# A nanobody against a putative MmcQ/YjbR-family DNA-binding protein from Bacteroidota

Target: MNIEQLYEYCLNKKAVTEHFPFDDNVLVFKVLGKMFLLTGLDTWEKGEAAINLKCDPDYALELRETYESVEPGYHMSKKHWNTVRVYKGEISPKLLSELIDHSYDLVVKSLPKKIRASL

Starting nanobody, numbered sequentially along the chain: QVQLVESGGGSVQPGESLRLSCQASGRDFSKLSMAWYRQAPGKQRELVARISYDGETKYGDSAWGRFTISRDNTRNTVYLQMTSLNVEDTAVYYCNGFFQDDDSDTDFETYWGRGTQVTVSS

Computed backbone of the complex, before any changes:
């Protein structure tokens, strides 16, 4: 998955918006105002692409034991977020998409019922 | 609410050093990830250095090898030690804070100071 495919995959999800909360480098995708993905665009340019994703704590530990490319979240809750090093090629495009969906779904599930009803 | 107050800016000559400080108040500092950004006239704001709540650091390309970020959680303060300053380092330097609750699905919160001017000229 390249940066253009990441943009398309995330923006095709319902109620997703892109944001640059710090500078023109740190890209954040939000669903209904809540972040589910963070990535530094410079990591994609350097061939060192890394994505931060929310994850169920038990599943996050399993992923970190199974994959060298999955690490505790960088500048994020290490309990609830992973950093996925996409550039290593260990994580298949299919698995990466599933991890993105997992993060999106967790964030949606956390929304107040009134907000979530707007989808 | 978090408030960030920068200090230590000023005018220096090329090759000299400065130390910037940013004092945080209003929330548990030990859970904030902190950063220094800078903006020169006519340029986009850029990362200088970042230090996570657990001490991990990252440096922007322009700061590599010359600047050191550090934090003192007992004084709720983050520092930027700048050495070997040159004219291209002239900018307003901003303190930034980033917070995410570890045990809940709260919003991410970002905080900015008002900035401190650093001027490097002969």
């Amino acid at each position: 998955m390249n940066i253009e495919q990441l943009y398309e995959y995330c923006l095709n999800k319902k109620a997703v918006t892109e944001h640059f909360p710090f500078d023109d480098n740190v890209l954040v995708f939000k669903v209904l105002g809540k972040m589910f993905l963070l990535t530094g665009l410079d990591t994609w340019e350097k061939g060192e692409a890394a994505i931060n994703l929310k994850c169920d704590p038990d599943y996050a530990l399993e992923l970190r034991e199974t994959y060298e490319s999955v690490e505790p979240g960088y500048h994020m809750s290490k309990k609830h977020w992973n950093t996925v090093r996409v550039y290593k090629g260990e994580i298949s495009p299919k698995l990466l998409s599933e991890l993105i969906d997992h993060s999106y779904d967790l964030v949606v599930k956390s929304l107040p019922k009134k907000i979530r009803a707007s989808l | 609410q978090v408030q960030l107050v920068e200090s230590g800016g000023g005018s220096v000559q090329p090759g000299e050093s400065l130390r910037l400080s940013c004092q945080a108040s209003g929330r548990d500092f030990s859970k904030l990830s902190m950063a220094w950004y800078r903006q020169a006239p006519g340029k986009q704001r850029e990362l200088v250095a970042r230090i996570s709540y657990d001490g991990e650091t990252k440096y922007g390309d322009s700061a590599w090898g010359r600047f050191t970020i550090s934090r003192d959680n007992t004084r709720n303060t983050v520092y930027l030690q700048m050495t070997s300053l040159n004219v291209e380092d002239t900018a307003v330097y901003y303190c930034n804070g980033f917070f995410q609750d570890d045990d809940s699905d709260t919003d991410f919160e970002t905080y900015w100071g008002r900035g401190t001017q650093v001027t490097v000229s002969s």

All structures and binding outcomes here are computed predictions, not measurements.

## CDR3 and its surroundings

Q: The first candidate carries F108->P in the binder's CDR3, where phenylalanine rests against target M35. Is it predicted to bind less well than the starting design, our initial reference?

A: No, better binding is predicted, and this candidate becomes the reference. P108 touches both M35 and W81 of the target, and binder F98 now reaches M35 too, although the salt bridge from framework D61 to target K46 disappears. Proline may stiffen the loop in a shape that suits this nonpolar patch.

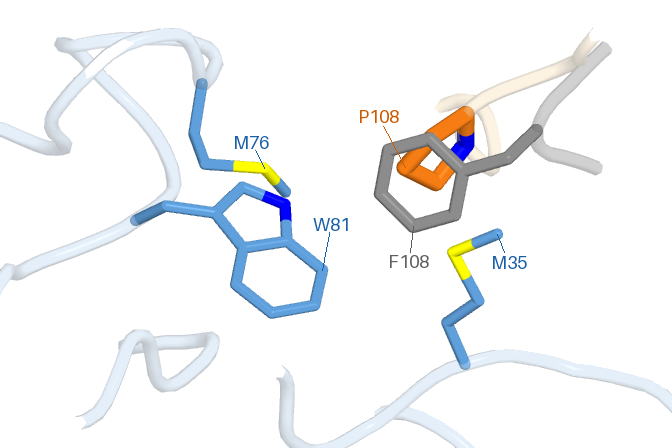
F108->P beside target M35, M76 and W81, with the old side chain in gray, the new one in orange and target residues in blue. Only one of the repeated predictions is pictured each time, with dashes for its possible hydrogen bonds; some don't hold up in repeat predictions, and the text doesn't count them.

Q: Consider K58->R + Q100->V + D105->R. In the binder, K58 grazes target D42 and Y74, Q100 lies against M76 and S77 and hydrogen-bonds to the S77 backbone, and D105 forms a salt bridge with K54 and touches H80. Is predicted binding worse than the reference's?

A: Yes, far worse, and the reference stays. R58 gains a hydrogen bond to target Y74, but V100 cannot make the bond to S77, and R105 finds no lasting contact. Placing a positive charge where an acid paired with lysine is a plausible cost, though no mutation is tested alone here.

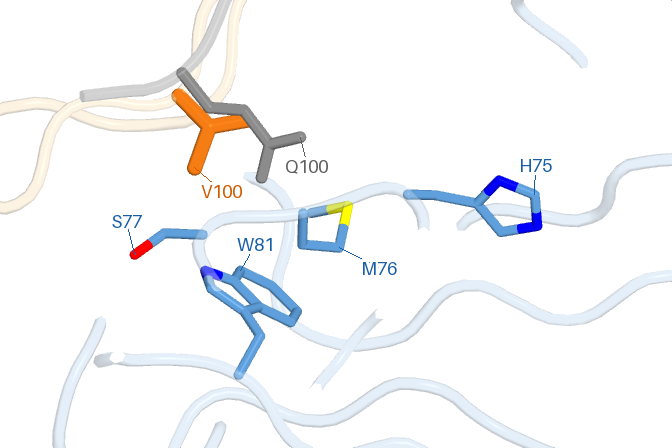
Q100->V with target H75, M76, S77 and W81.

Q: Binder D102 hydrogen-bonds to target S77 and the backbones of K78 and K79, touches S77 and K79, and bonds to H80 through its own backbone. With D102->E, does predicted binding match, exceed or fall short of the reference's?

A: It falls short, so the mutation is set aside. E102 keeps most of these interactions but loses the bond to H80 and the packing against K79. The charge is unchanged, so the extra length probably disturbs the fit in this setting.

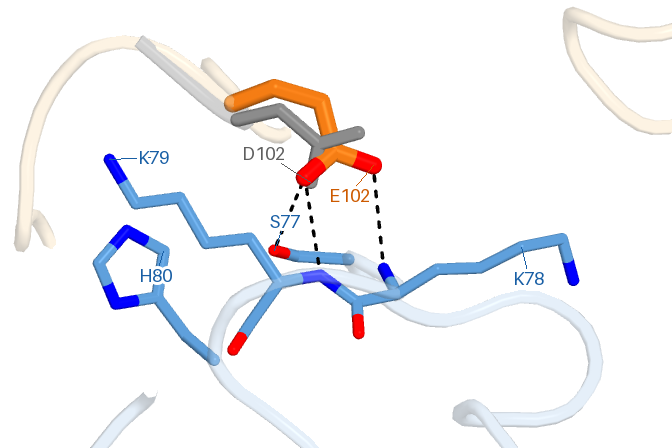
D102->E with target S77, K78, K79 and H80.

Q: Next comes D101->H, at a binder position that only brushes target H80. Could you check whether this version is predicted to be the better binder?

A: No, it is predicted to be much poorer and is discarded. H101 merely skims target S77. Binder S104 gains a backbone bond to K54, but Q100 and D102 lose hydrogen bonds to S77, and F98 leaves M35. The aspartate may hold CDR3 in shape while hardly meeting the target itself.

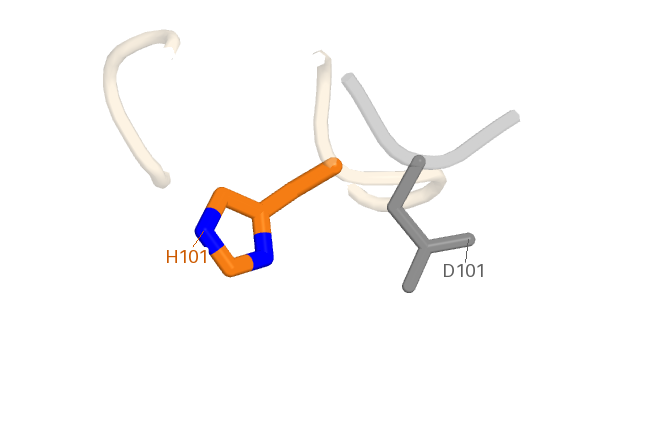
D101->H, with no target residue near enough to be drawn.

Q: Binder T110 sits against target F22. Would one expect T110->I to bind less well than the reference?

A: No, stronger binding is expected, and I110 joins P108 in the reference. Isoleucine contacts target P21, F22 and M35. Exchanging a hydroxyl for more hydrocarbon likely fills this greasy patch better, outweighing the loss of binder D102's bond to the K78 backbone.

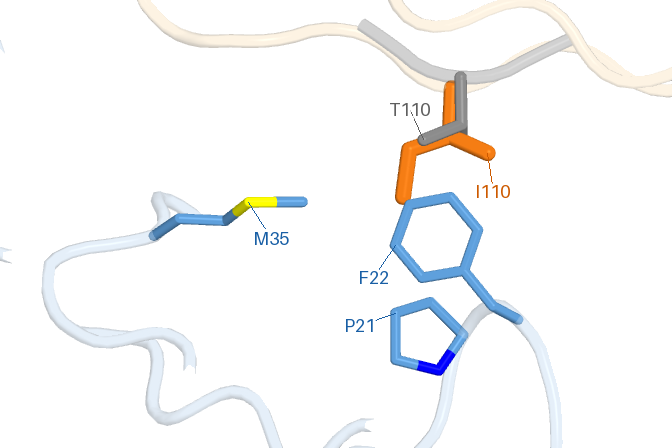
T110->I with target P21, F22 and M35.

Q: Take Y53->M + D105->L + D107->A. Binder Y53, in CDR2, hydrogen-bonds to the backbone of target K78. D105 and D107 both form salt bridges with target K54, and they touch H80 and K34 respectively. Is this candidate modelled as worse than the reference?

A: Yes, by a wide margin, and none of it is kept. M53 has no stable contact, L105 only grazes target K54 and S110, and A107 retains just the contact with K34. Stripping polar partners from this lysine-rich surface probably hurts, but the individual costs cannot be separated.

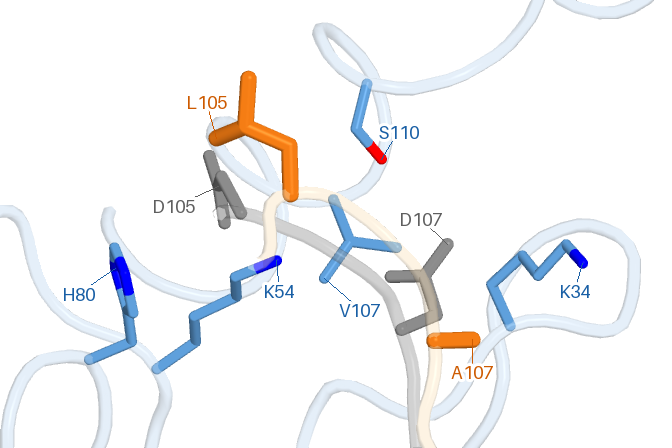
D105->L + D107->A with target K34, K54, H80, V107 and S110.

Q: Binder D102 now hydrogen-bonds to target S77, leans on K79 and makes a backbone bond to H80. Does D102->F retain, exceed or fall short of the reference's predicted binding?

A: It falls far short, and aspartate stays. F102 simply rests against target S77, without either hydrogen bond. In CDR2, binder S52 loses target H75 and Y53 loses its bond to K78. A bulky ring that cannot stand in for a carboxylate seems to unsettle both loops.

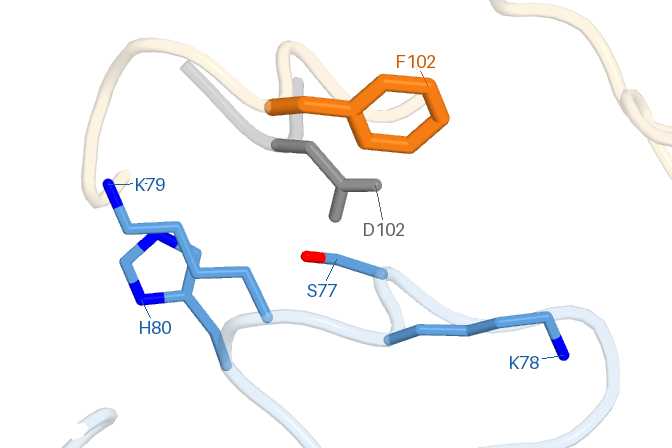
D102->F with target S77, K78, K79 and H80.

## CDR3 along target F22, M35 and M76

Q: Binder N96, at the base of CDR3, touches target F22. Does N96->I give a better predicted binder than the reference?

A: No, a much poorer one, which is dropped. I96 still touches target F22, but binder F98 loses M35 and Q100 loses M76. Although a hydrophobic residue looks suitable beside phenylalanine, its branched shape may displace the strand that carries those neighbours.

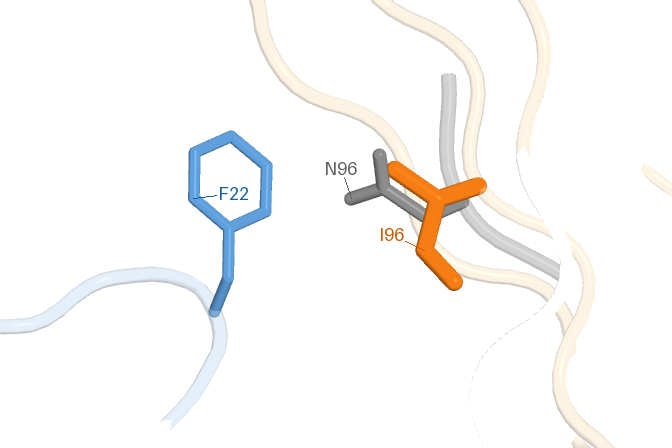
N96->I with target F22.

Q: Binder F98 nestles against target F22, M35 and M76. Would one expect F98->P to bind less well than the reference?

A: Yes, its predicted binding is much weaker, so F98 remains. P98 makes no persistent target contact. Farther away, binder E56 loses its salt bridge to K78 and D102 its bond to H80, despite other new contacts with K78. Proline probably both empties the space the ring filled and distorts the backbone.

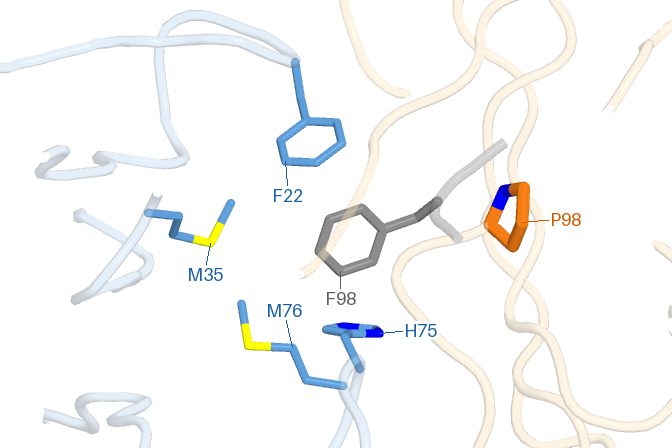
F98->P with target F22, M35, H75 and M76.

Q: Binder Q100 contacts target M76 and S77 and hydrogen-bonds to the S77 backbone. Is Q100->E predicted to be worse than the reference?

A: Yes, far worse, and it is not adopted. E100 still touches S77 and bonds to target W81, but gives up M76 and the S77 backbone bond. Binder Y53 and E56 also lose their polar links to K78. Glutamine's amide can donate a hydrogen bond and glutamate's carboxylate cannot, which may explain why so similar a shape fares badly.

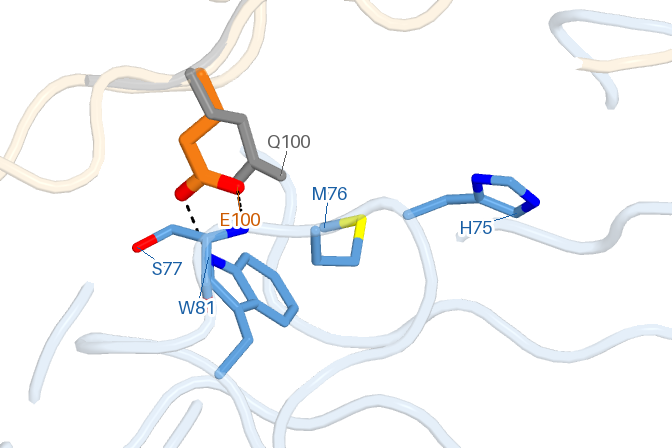
Q100->E with target H75, M76, S77 and W81.

Q: Now take Q100->E + S104->P + P108->F. Binder Q100 has the contacts just described, S104 bonds through its backbone to target H80, and P108 lies against M35 and W81. Does predicted binding equal, exceed or fall short of the reference's?

A: It falls far short, leaving the reference unchanged. E100 engages target W81 instead of M76 and S77, P104 makes a backbone bond to K34, and binder D105 loses its salt bridge to K54. F108 reaches both M35 and W81, so that pair of contacts does not require proline. Q100->E is damaging alone and could account for the result.

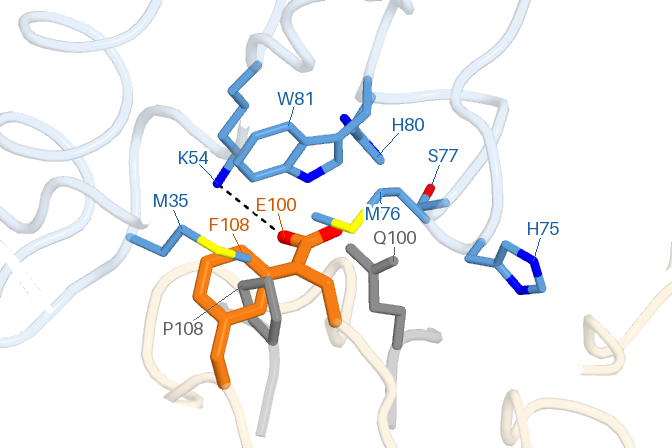
Q100->E + P108->F with target M35, K54, H75, M76, S77, H80 and W81.

## CDR2 and the loop around target H75

Q: Binder K58, in CDR2, has only glancing contact with target Y74 and H75. Could you check whether K58->D is predicted to improve on the reference?

A: Yes, it is the better predicted binder, and D58 enters the reference. It brushes the same two residues, so the contacts do not explain the gain. A negative charge may simply suit a target loop that carries K78 and K79.

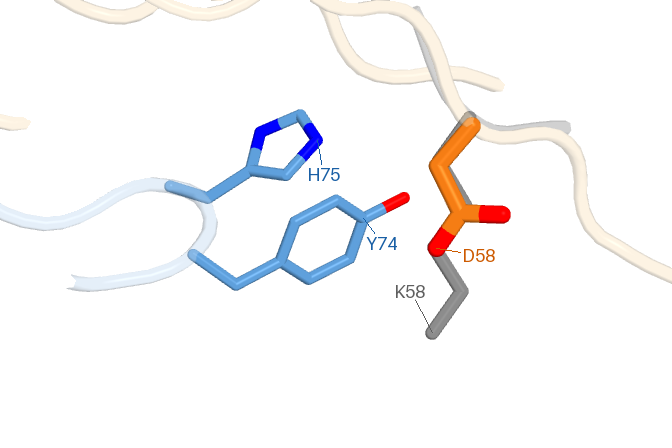
K58->D with target Y74 and H75.

Q: Binder R50 lies against target H75. Would one expect R50->N to bind less well than the reference?

A: Yes, it is predicted to bind more weakly, and R50 stays. N50 replaces the packing with a hydrogen bond to H75. Arginine's long chain and flat tip may cover the histidine in a way that is worth more than this bond.

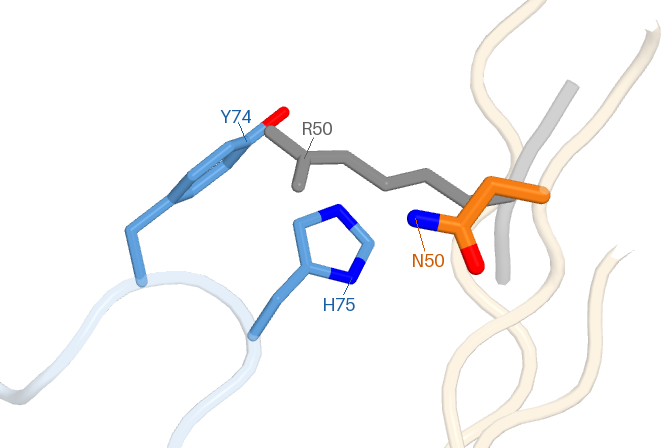
R50->N with target Y74 and H75.

Q: Consider S33->N + E56->D + D102->E. Binder S33, in CDR1, has no regular target contact. E56 touches target Y74 and forms a salt bridge with K78, while D102 bonds to S77 and H80 and touches K79. Is predicted binding worse than the reference's?

A: No, it is better, and all three mutations carry forward. N33 rests against target H75 and bonds to its backbone. D56 keeps Y74 and loses the salt bridge but makes a backbone bond to H75, while binder D58 now bonds to Y74. E102 bonds to S77, the K79 backbone and, unlike in its solo test, H80. The added links around H75 may drive the gain, or glutamate may fit better in this background; no single mutation can be credited.

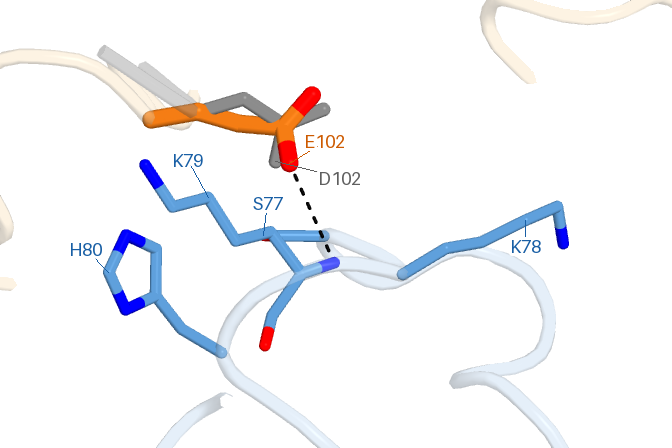
D102->E with target S77, K78, K79 and H80.

Q: Take S52->R + Y53->S + D105->F. Binder S52 touches target H75, Y53 bonds to the K78 backbone, and D105 pairs with K54 and contacts H80. Does this candidate retain, exceed or fall short of the reference's predicted binding?

A: It falls far short and is rejected. R52 bonds to the target's Y74 backbone but brings positive charge close to K78. S53 has no lasting contact, and binder D54 loses its salt bridge to K78. F105 lies against target K54, H80 and L106 and makes a backbone bond to K54, but cannot pair with its charge. Poorer charge matching at both lysines is a likely, though unisolated, cause.

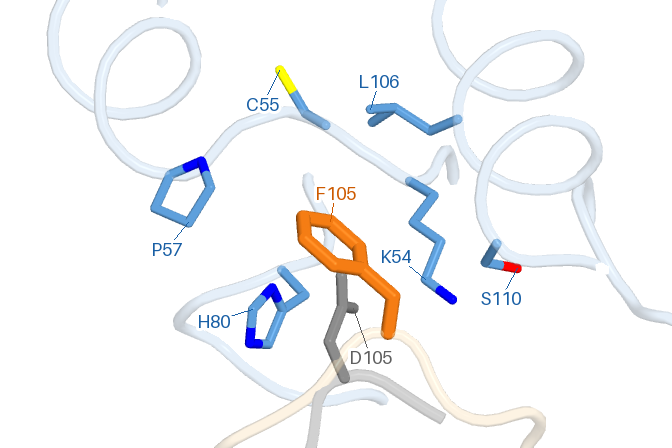
D105->F with target K54, C55, P57, H80, L106 and S110.

## The whole interface

The best design carries S33->N + E56->D + K58->D + D102->E + F108->P + T110->I. It is predicted to bind far better than the starting nanobody, with a confidently modelled interface.

Final sequence: QVQLVESGGGSVQPGESLRLSCQASGRDFSKLNMAWYRQAPGKQRELVARISYDGDTDYGDSAWGRFTISRDNTRNTVYLQMTSLNVEDTAVYYCNGFFQDEDSDTDPEIYWGRGTQVTVSS

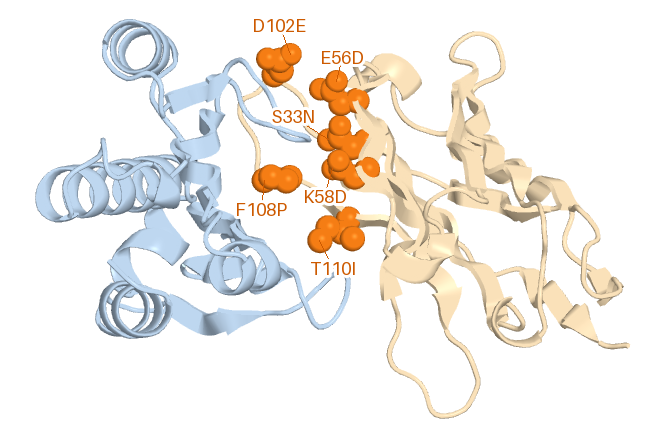
The final complex, with the target in pale blue, the binder in pale orange and side chains that differ from the start as orange spheres.

The predictions favor close nonpolar packing over target P21, F22, M35, M76 and W81. The binder supplies an aromatic ring at 98, isoleucine at 110 and proline at 108, with framework Y37 and W112 also lining F22. More hydrophobicity is not always favored: position 96 does better as asparagine.

Along the target loop from Y74 to H80, the predictions favor well-placed polar groups. These include a neutral amide at binder 100, an acid at 102 whose preferred length may depend on context, arginine at 50 against H75, and aspartate at 58. Binder N33, Y53 and D56 add hydrogen bonds, though none is tested alone. Binder D54 and D105 pair with target K78 and K54, and every candidate replacing D105 fares badly, always alongside other mutations.

The predictions argue against proline at binder 98, glutamate at 100, a bulky ring at 102 and histidine in place of D101, which seems to support the loop. More tentatively, they disfavor new positive charges facing the target's lysines.